# Exploring substitutions in an antibody Fv against a DUF3977 family protein

The target is a DUF3977 family protein from Paenibacillaceae.

Target sequence (residues cited without a prefix): MKYIEAGIGNRWWLRTEIEHADGTEEERRGAVGPIRIRSLYVRLWIGRRVYILDTRDGWKSGRKRQKRFKLVLGLCSF

Starting Fv (heavy chain H:, light chain L:, each numbered sequentially): VH: EVQLLESGGGLVQPGGSLRLSCAASGFTFDSYTMSWVRQAPGKGLEWVSTISYDGDFTYDAESVKGRFTISRDNSKNTLYLQMNSLRAEDTAVYYCAKLSRPPPRGYDFEEHIPWGQGTLVTVSS VL: QSALTQPRSVSGSPGQSVTISCTGTRSDVGNLKYVSWYQQHPGKAPKVIIYDDSNRPSGVPDRFSGSKSGNTASLTISGLQAEDEADYYCSARVKLMLLFGGGTKVTVL

This is the structural model for those sequences.
Amino acid sequence: MKYIEAGIGNRWWLRTEIEHADGTEEERRGAVGPIRIRSLYVRLWIGRRVYILDTRDGWKSGRKRQKRFKLVLGLCSF
Amino acid sequence: EVQLLESGGGLVQPGGSLRLSCAASGFTFDSYTMSWVRQAPGKGLEWVSTISYDGDFTYDAESVKGRFTISRDNSKNTLYLQMNSLRAEDTAVYYCAKLSRPPPRGYDFEEHIPWGQGTLVTVSS
Amino acid sequence: QSALTQPRSVSGSPGQSVTISCTGTRSDVGNLKYVSWYQQHPGKAPKVIIYDDSNRPSGVPDRFSGSKSGNTASLTISGLQAEDEADYYCSARVKLMLLFGGGTKVTVL
């Protein structure tokens, strides 16, 4: 699967994280195709709370010990 | 809540066959690579076999290669292990495990995956 | 024959700290990834006490801590209690393999 993410914290970034079928992992700068959309998602870390809303996997939330701000807009591709 | 439930174990003679099942619930099964792990009586944990999220790629431990076949049915949220040519050393409790997605570190709240109770396979004359 | 090396046993008195090491010794293992630690009492199924190198599941006391550097991971049990007497296993993921240590028996004196 591929995860194309645009994130905001101390800086803006755009990256593609790839989980290959053989279990290898890689990270590439920018958006990397081909794209077969599986879902869209938003991840938010605000204060000690973390949230994700994914159009296929639904809603999750959690708590952290550390306070942070991080907002990620993401696309999961097959 | 994540739940994994193993079944299909039993007593079988050497050279026999069994098919194990693992029913998954509480997560999107077709997104996760799955494994079988076993523990022989009085012994440690041993990895057996892994299947990719889509079922297209498998990898087996050398001790079971050619004898065991891992498979999955994503429409039924079920993992399988077909065990053939069983030997006494295959006697163990068999567990299924959901593997963590490698990237991103960026599911900032990825929960652990509790193991089920397992299913006992006894290979004895 | 384990891909990860653990000491066979460690011991400590109540209230002391013990540390269990877990080391990848094969060249194809490299740096450890996705380290988990399992606690197993006699006759029970293994219980995850540390996952993703250092995270504790809900209900696991904060006296259990995990760390990792390079090819070595460590489990530290501080404030050792009698109930901590058990077998402890480490695991790490390499591609599609799930590697296990041979286990460490913790004895509380």

Every structure and every effect on binding described here is a computational prediction, not a measurement.

## 1. H:F57→V + H:D108→K

This mutant is expected to bind about as well as the starting Fv, which remains the reference, the best design so far. In CDR-H2, the smaller valine keeps contact with A21 but loses D22. In CDR-H3, reversing the charge removes salt bridges to R43 and K70, and the lysine settles against Y3, near the like-charged R38. The Fv shifts position, which may offset these losses.

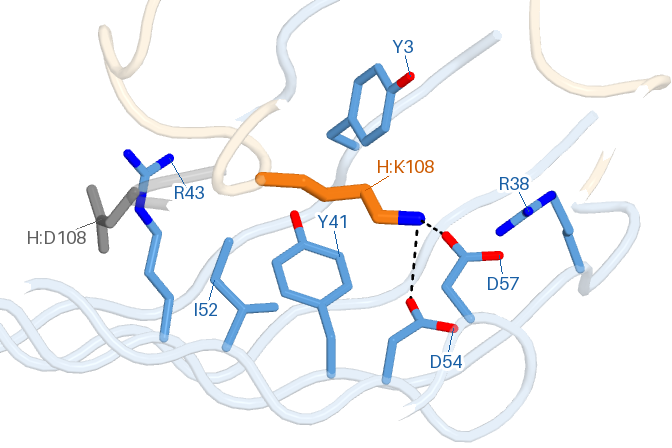
H:D108→K with the old binder overlaid on the new pose, showing the old side chain in gray, the new in orange, and target residues including Y3, R38 and R43 in blue. Each close-up shows one of several predicted models, with close polar atoms joined by dashes; the description keeps to bonds found in a majority of the models.

## 2. H:S31→T + H:P103→L

No real change in binding is expected, and the reference stays. CDR-H1 trades the serine's hydrogen bond to R38 for threonine packing against M1, while H:D30 picks up a salt bridge to R38. In CDR-H3, leucine rests on E17, which proline only grazes. The gains and losses appear to balance.

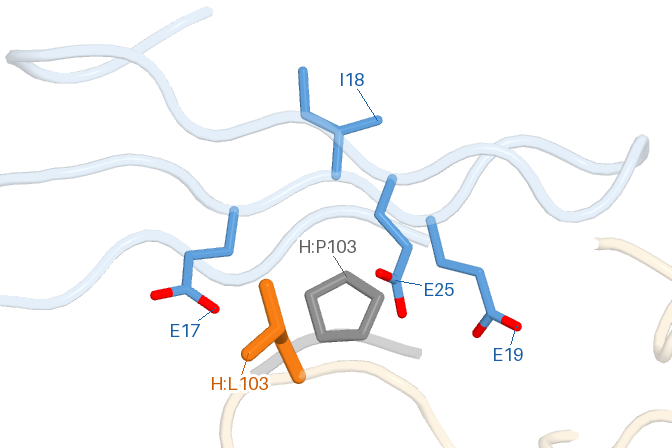
H:P103→L with target residues E17, I18, E19 and E25.

## 3. H:R105→K

The lysine mutant is expected to be an equally good binder and is not carried forward. This CDR-H3 arginine has no consistent partner in the reference, and lysine merely brushes R43. With the charge preserved and little contact at stake, a neutral result is plausible.

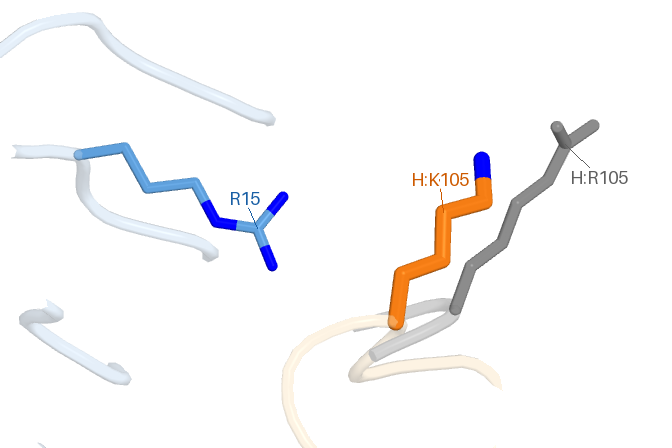
H:R105→K with target residue R15.

## 4. H:R101→Y + L:K95→L

Together these substitutions are expected to give a weaker binder, so both are dropped. In the reference, H:R101 of CDR-H3 lies near the like-charged K60, and L:K95 of CDR-L3 skims D22, G23 and T24. Removing two positive charges might suit the site's acidic residues poorly, but the mutant cannot be placed reliably, so the cause is unresolved.

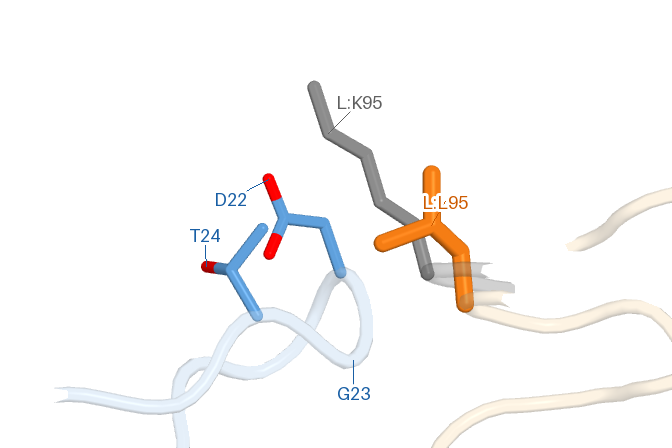
L:K95→L with target residues D22, G23 and T24.

## 5. H:T28→Y + L:Y34→H

Expected binding is about level with the reference, which is retained. Both original residues make hydrogen bonds: H:T28 in CDR-H1 to D57, and L:Y34 in CDR-L1 to E25, against which it also rests. The mutant's binding geometry is uncertain, so its contacts cannot explain the tolerance.

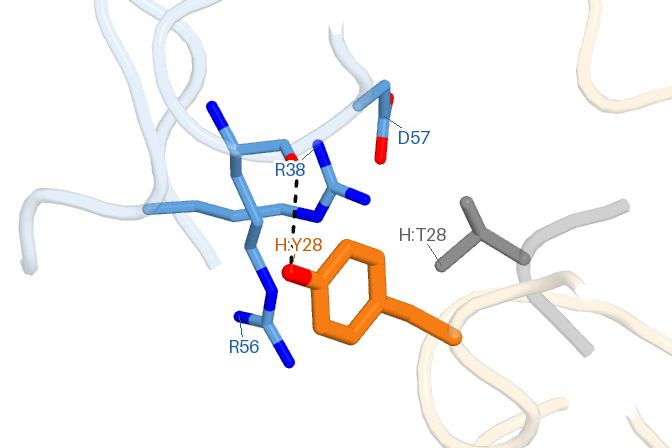
H:T28→Y with target residues R38, R56 and D57.

## 6. H:D108→Y + H:F109→R

This CDR-H3 pair is expected to make neither a stronger nor a weaker binder and is set aside. Tyrosine gives up the aspartate's salt bridges but, as the Fv moves, takes over the hydrophobic V50 and I52 patch from H:F109. The new arginine finds no lasting partner, while H:T28 gains contacts with R38 and R56. Keeping a ring on the patch may compensate for the lost charge pairs.

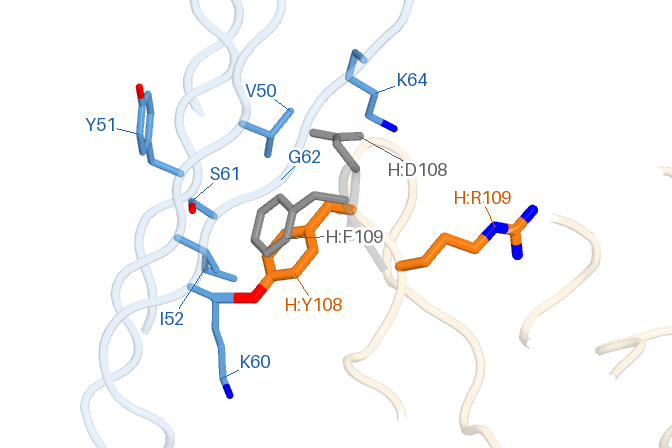
H:D108→Y + H:F109→R with target residues including V50, I52, K60 and K64.

## 7. L:Y34→W + L:L96→K

A weaker binder is expected here, and the reference stands. In CDR-L1, tryptophan replaces the tyrosine beside E25 with a bulkier ring lacking a hydroxyl. In CDR-L3, lysine replaces a leucine lying against D22 and G23. Either could disturb the fit, but without a dependable model of the complex, neither can be singled out.

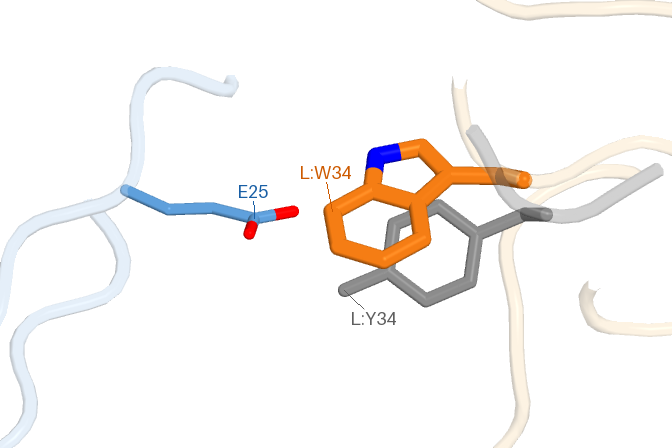
L:Y34→W overlaid on the earlier design's pose, with target residue E25.

## 8. H:F109→L

Leucine is expected to leave binding much as it is, so it is not adopted. It keeps this CDR-H3 position on V50, I52 and K60 and also reaches Y51, S61 and G62. Elsewhere, H:D30 gains a salt bridge to R38, and H:P104 a backbone hydrogen bond to R43. The patch seems not to need an aromatic ring, and extra contacts do not guarantee better predicted binding.

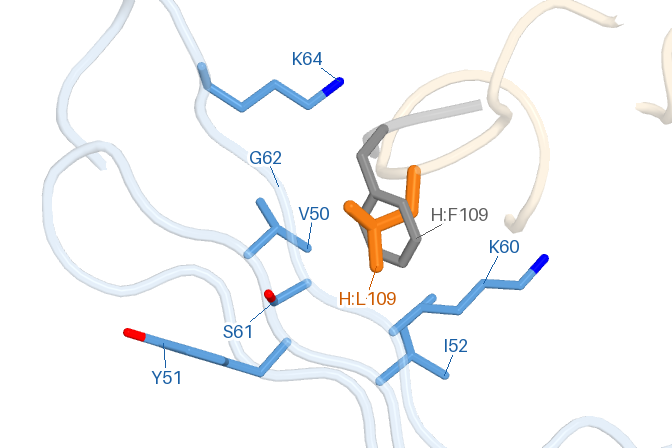
H:F109→L with target residues including V50, Y51, I52 and K60.

## 9. H:F57→L + H:F109→Y

This mutant is expected to be a comparable binder, leaving the reference in place. Leucine replaces the CDR-H2 ring on A21 and D22, and tyrosine adds a hydroxyl to the CDR-H3 ring on V50, I52 and K60. Both could preserve nonpolar packing, though the mutant's placement is too uncertain to tell.

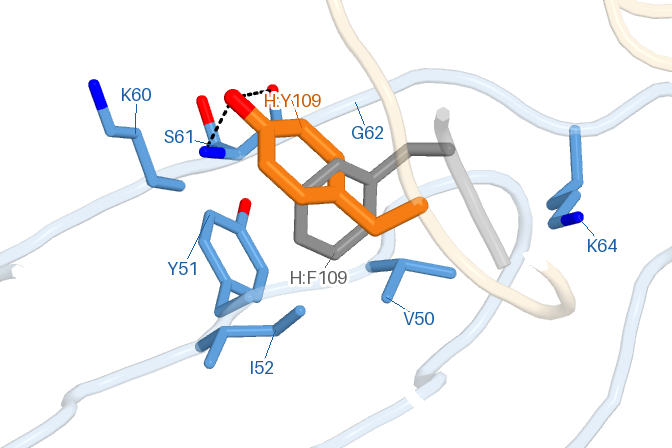
H:F109→Y with target residues including V50, I52 and K60.

## 10. H:G106→Y

The tyrosine mutant is expected to be a stronger binder and becomes the reference. Glycine at this CDR-H3 position only grazes R43, whereas tyrosine lies against I52. Nearby, H:P104 gains a backbone hydrogen bond to R43, and H:R105 a hydrogen bond to Y3.

There are costs: H:T28 and H:S31 lose their hydrogen bonds to D57 and R38, and L:R93 its salt bridge to E19. Covering hydrophobic surface and seating the loop more closely probably outweigh them.

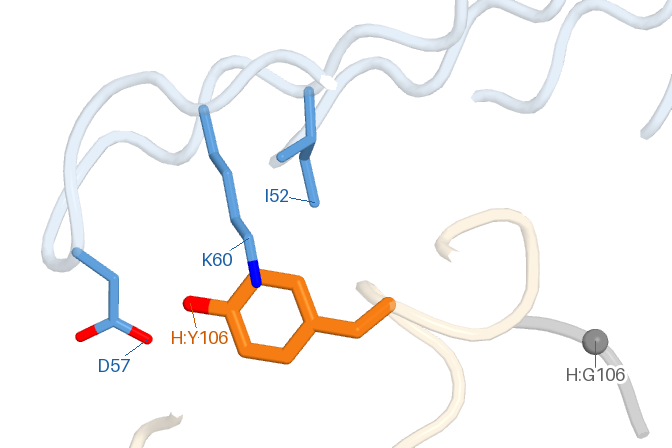
H:G106→Y with the old binder overlaid on the new pose, showing target residues I52, D57 and K60.

## 11. H:R105→Y + H:D108→E

These CDR-H3 substitutions are expected to yield a weaker binder and are discarded. In the new reference, H:R105 forms a salt bridge with D57, hydrogen-bonds to Y3 and lies along Y41 and I52. H:D108 pairs with R43 and K70. Tyrosine removes the first charge, and glutamate holds the second farther from the backbone. Either might break a pairing, but no reliable pose emerges to show it.

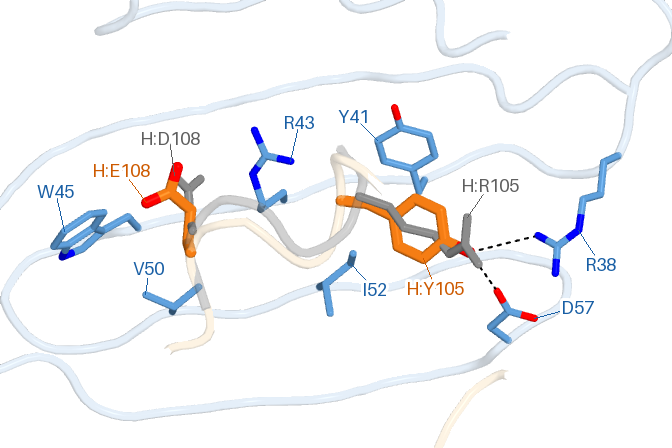
H:R105→Y + H:D108→E with target residues including Y41, R43, W45 and D57.

## 12. H:P102→G + H:Y107→R

A stronger binder is expected from this CDR-H3 pair, and both substitutions join the reference. Arginine turns the tyrosine's hydrogen bond with E17 into a salt bridge, despite the positive R15 nearby. Glycine only brushes E17, but it replaces a proline with no stable contact and may let the loop relax.

H:R101 gains a backbone hydrogen bond to E25 as L:Y34 loses its own bond to that residue, and H:R105 settles against Y3. The new charge pair is an appealing explanation, although the two substitutions are not tested separately.

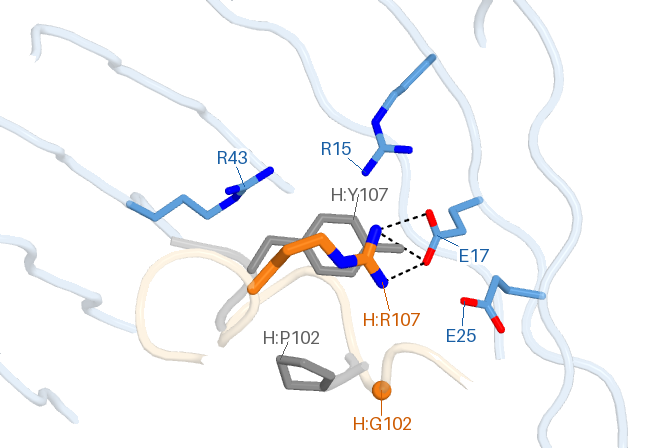
H:P102→G + H:Y107→R with target residues R15, E17, E25 and R43.

## 13. H:S52→Y + H:S100→H

With both serines enlarged, the mutant is expected to be a weaker binder and is not kept. In CDR-H2, serine's contact with D22 gives way to tyrosine packing and hydrogen bonding at E19. The CDR-H3 histidine hardly reaches E25. The Fv shifts, gaining some contacts but losing the H:R101 backbone bond to E25, so the added bulk may push it out of a better arrangement.

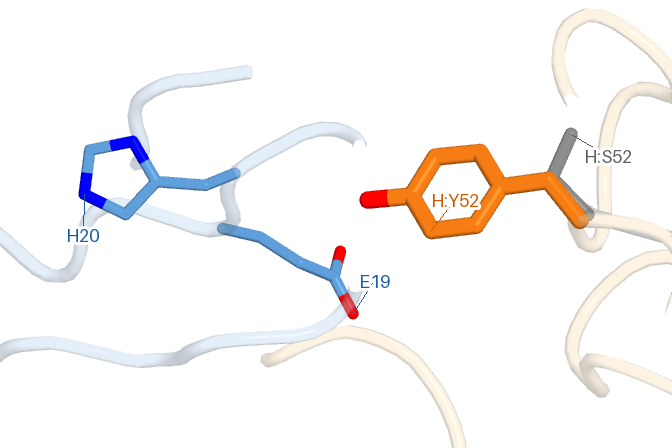
H:S52→Y with the old binder overlaid on the new pose, showing target residues E19 and H20.

## 14. H:D54→N + H:F57→Y

This CDR-H2 mutant is expected to be a weaker binder, so the reference is unchanged. Asparagine makes glancing contact with A21, where aspartate has no steady partner, and tyrosine sits on A21 and D22 just as phenylalanine does. H:R101 even gains a salt bridge to E27. The contacts do not explain the decline.

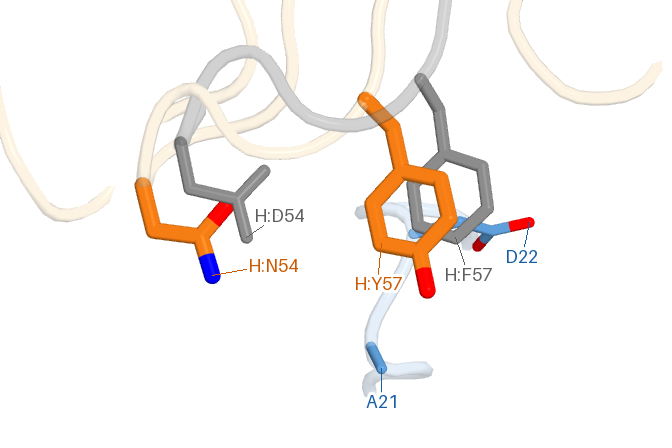
H:D54→N + H:F57→Y with target residues A21 and D22.

## 15. H:R107→Y + H:D108→P

A far weaker binder is expected, and neither substitution survives. CDR-H3 loses the arginine's salt bridge to E17, along with the aspartate's bridges to R43 and K70 and its backbone hydrogen bond to K64. In a shifted pose, tyrosine rests on I52 and proline on R43 and V50, while CDR-H1 regains polar contacts. These apparently cannot replace both charged anchors, and proline may also constrain the loop unfavorably.

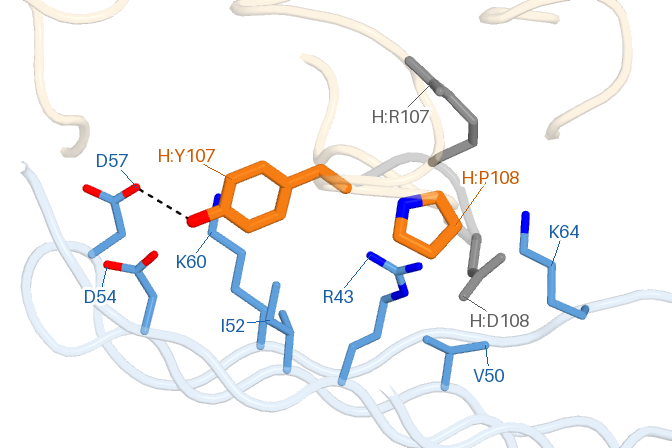
H:R107→Y + H:D108→P with target residues including R43, V50, I52 and K64.

## 16. H:F109→L + H:E110→P

This mutant is expected to be a stronger binder and takes over as the reference. In CDR-H3, leucine retains V50, I52, K60 and G62 while releasing Y51 and S61. Its neighbor stays peripheral, with glutamate grazing K64 and proline grazing R63.

As the Fv repositions, H:D30 gains salt bridges to R38 and R56. H:R105 escapes the like-charged R38 but leaves Y3, and H:R101 loses its backbone bond to E25. Since leucine alone is neutral in mutant 8, proline may help by shaping the loop, though the different background leaves the credit uncertain.

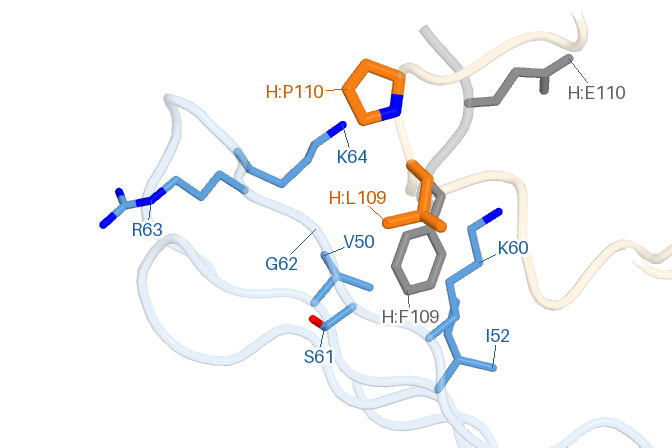
H:F109→L + H:E110→P with target residues including V50, I52, K60, R63 and K64.

## 17. H:R105→K

The lysine mutant is now expected to be a far weaker binder, and arginine stays. Lysine keeps the salt bridges to D54 and D57 and the contact with Y41, but loses I52 and comes close to the positive R38. Elsewhere, H:S31 lets go of R38, H:P104 of E5, and L:K95 of T24.

The same substitution is neutral in mutant 3, where this CDR-H3 residue is hardly engaged. Once it is seated, arginine's longer reach and flat guanidinium group seem to matter beyond its charge.

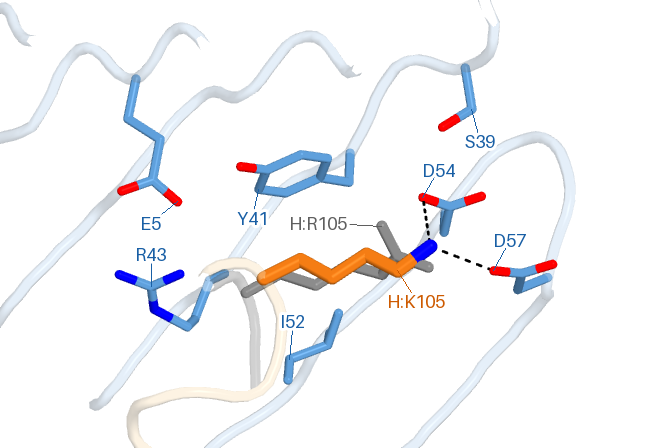
H:R105→K with target residues including Y41, I52, D54 and D57.

## The final design

The best design is mutant 16, which is expected to be a far stronger binder than the starting Fv. It carries H:P102→G + H:G106→Y + H:Y107→R + H:F109→L + H:E110→P, all in CDR-H3.

Final sequence: VH: EVQLLESGGGLVQPGGSLRLSCAASGFTFDSYTMSWVRQAPGKGLEWVSTISYDGDFTYDAESVKGRFTISRDNSKNTLYLQMNSLRAEDTAVYYCAKLSRGPPRYRDLPEHIPWGQGTLVTVSS VL: QSALTQPRSVSGSPGQSVTISCTGTRSDVGNLKYVSWYQQHPGKAPKVIIYDDSNRPSGVPDRFSGSKSGNTASLTISGLQAEDEADYYCSARVKLMLLFGGGTKVTVL

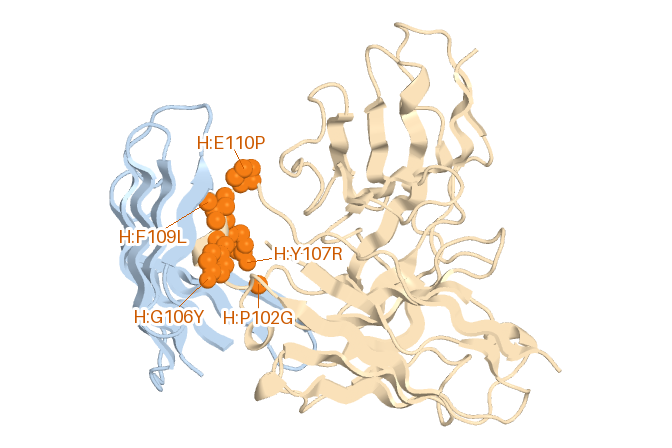
The whole final complex, with the target in pale blue, the binder in pale orange and side chains that differ from the start as orange spheres.

## What this target wants from a binder

The predictions favor a CDR-H3 that covers the hydrophobic strand surface around V50 and I52 and matches the charges around it. H:Y106 on I52 is the one gain traced to a single substitution, and either leucine or phenylalanine suits H:109. Arginine is favored at H:105, facing D54 and D57. H:R107 pairing with E17 is favored alongside H:G102, as is H:P110 alongside H:L109. H:D108 complements R43 and K70, although double mutants of the starting Fv tolerate its loss.

Around this core, H:D30 pairs with R38 and R56, while H:R101, L:R93 and L:K95 meet the acidic group of E17, D22 and E25.

The predictions disfavor lysine at an engaged H:105. On the evidence of paired substitutions, they also disfavor removing the charges at H:107 and H:108 or at H:101 and L:95, enlarging H:S52 and H:S100, and the combinations H:R105→Y + H:D108→E, L:Y34→W + L:L96→K and H:D54→N + H:F57→Y. Even a conservative substitution needs to be judged afresh whenever the loop around it changes.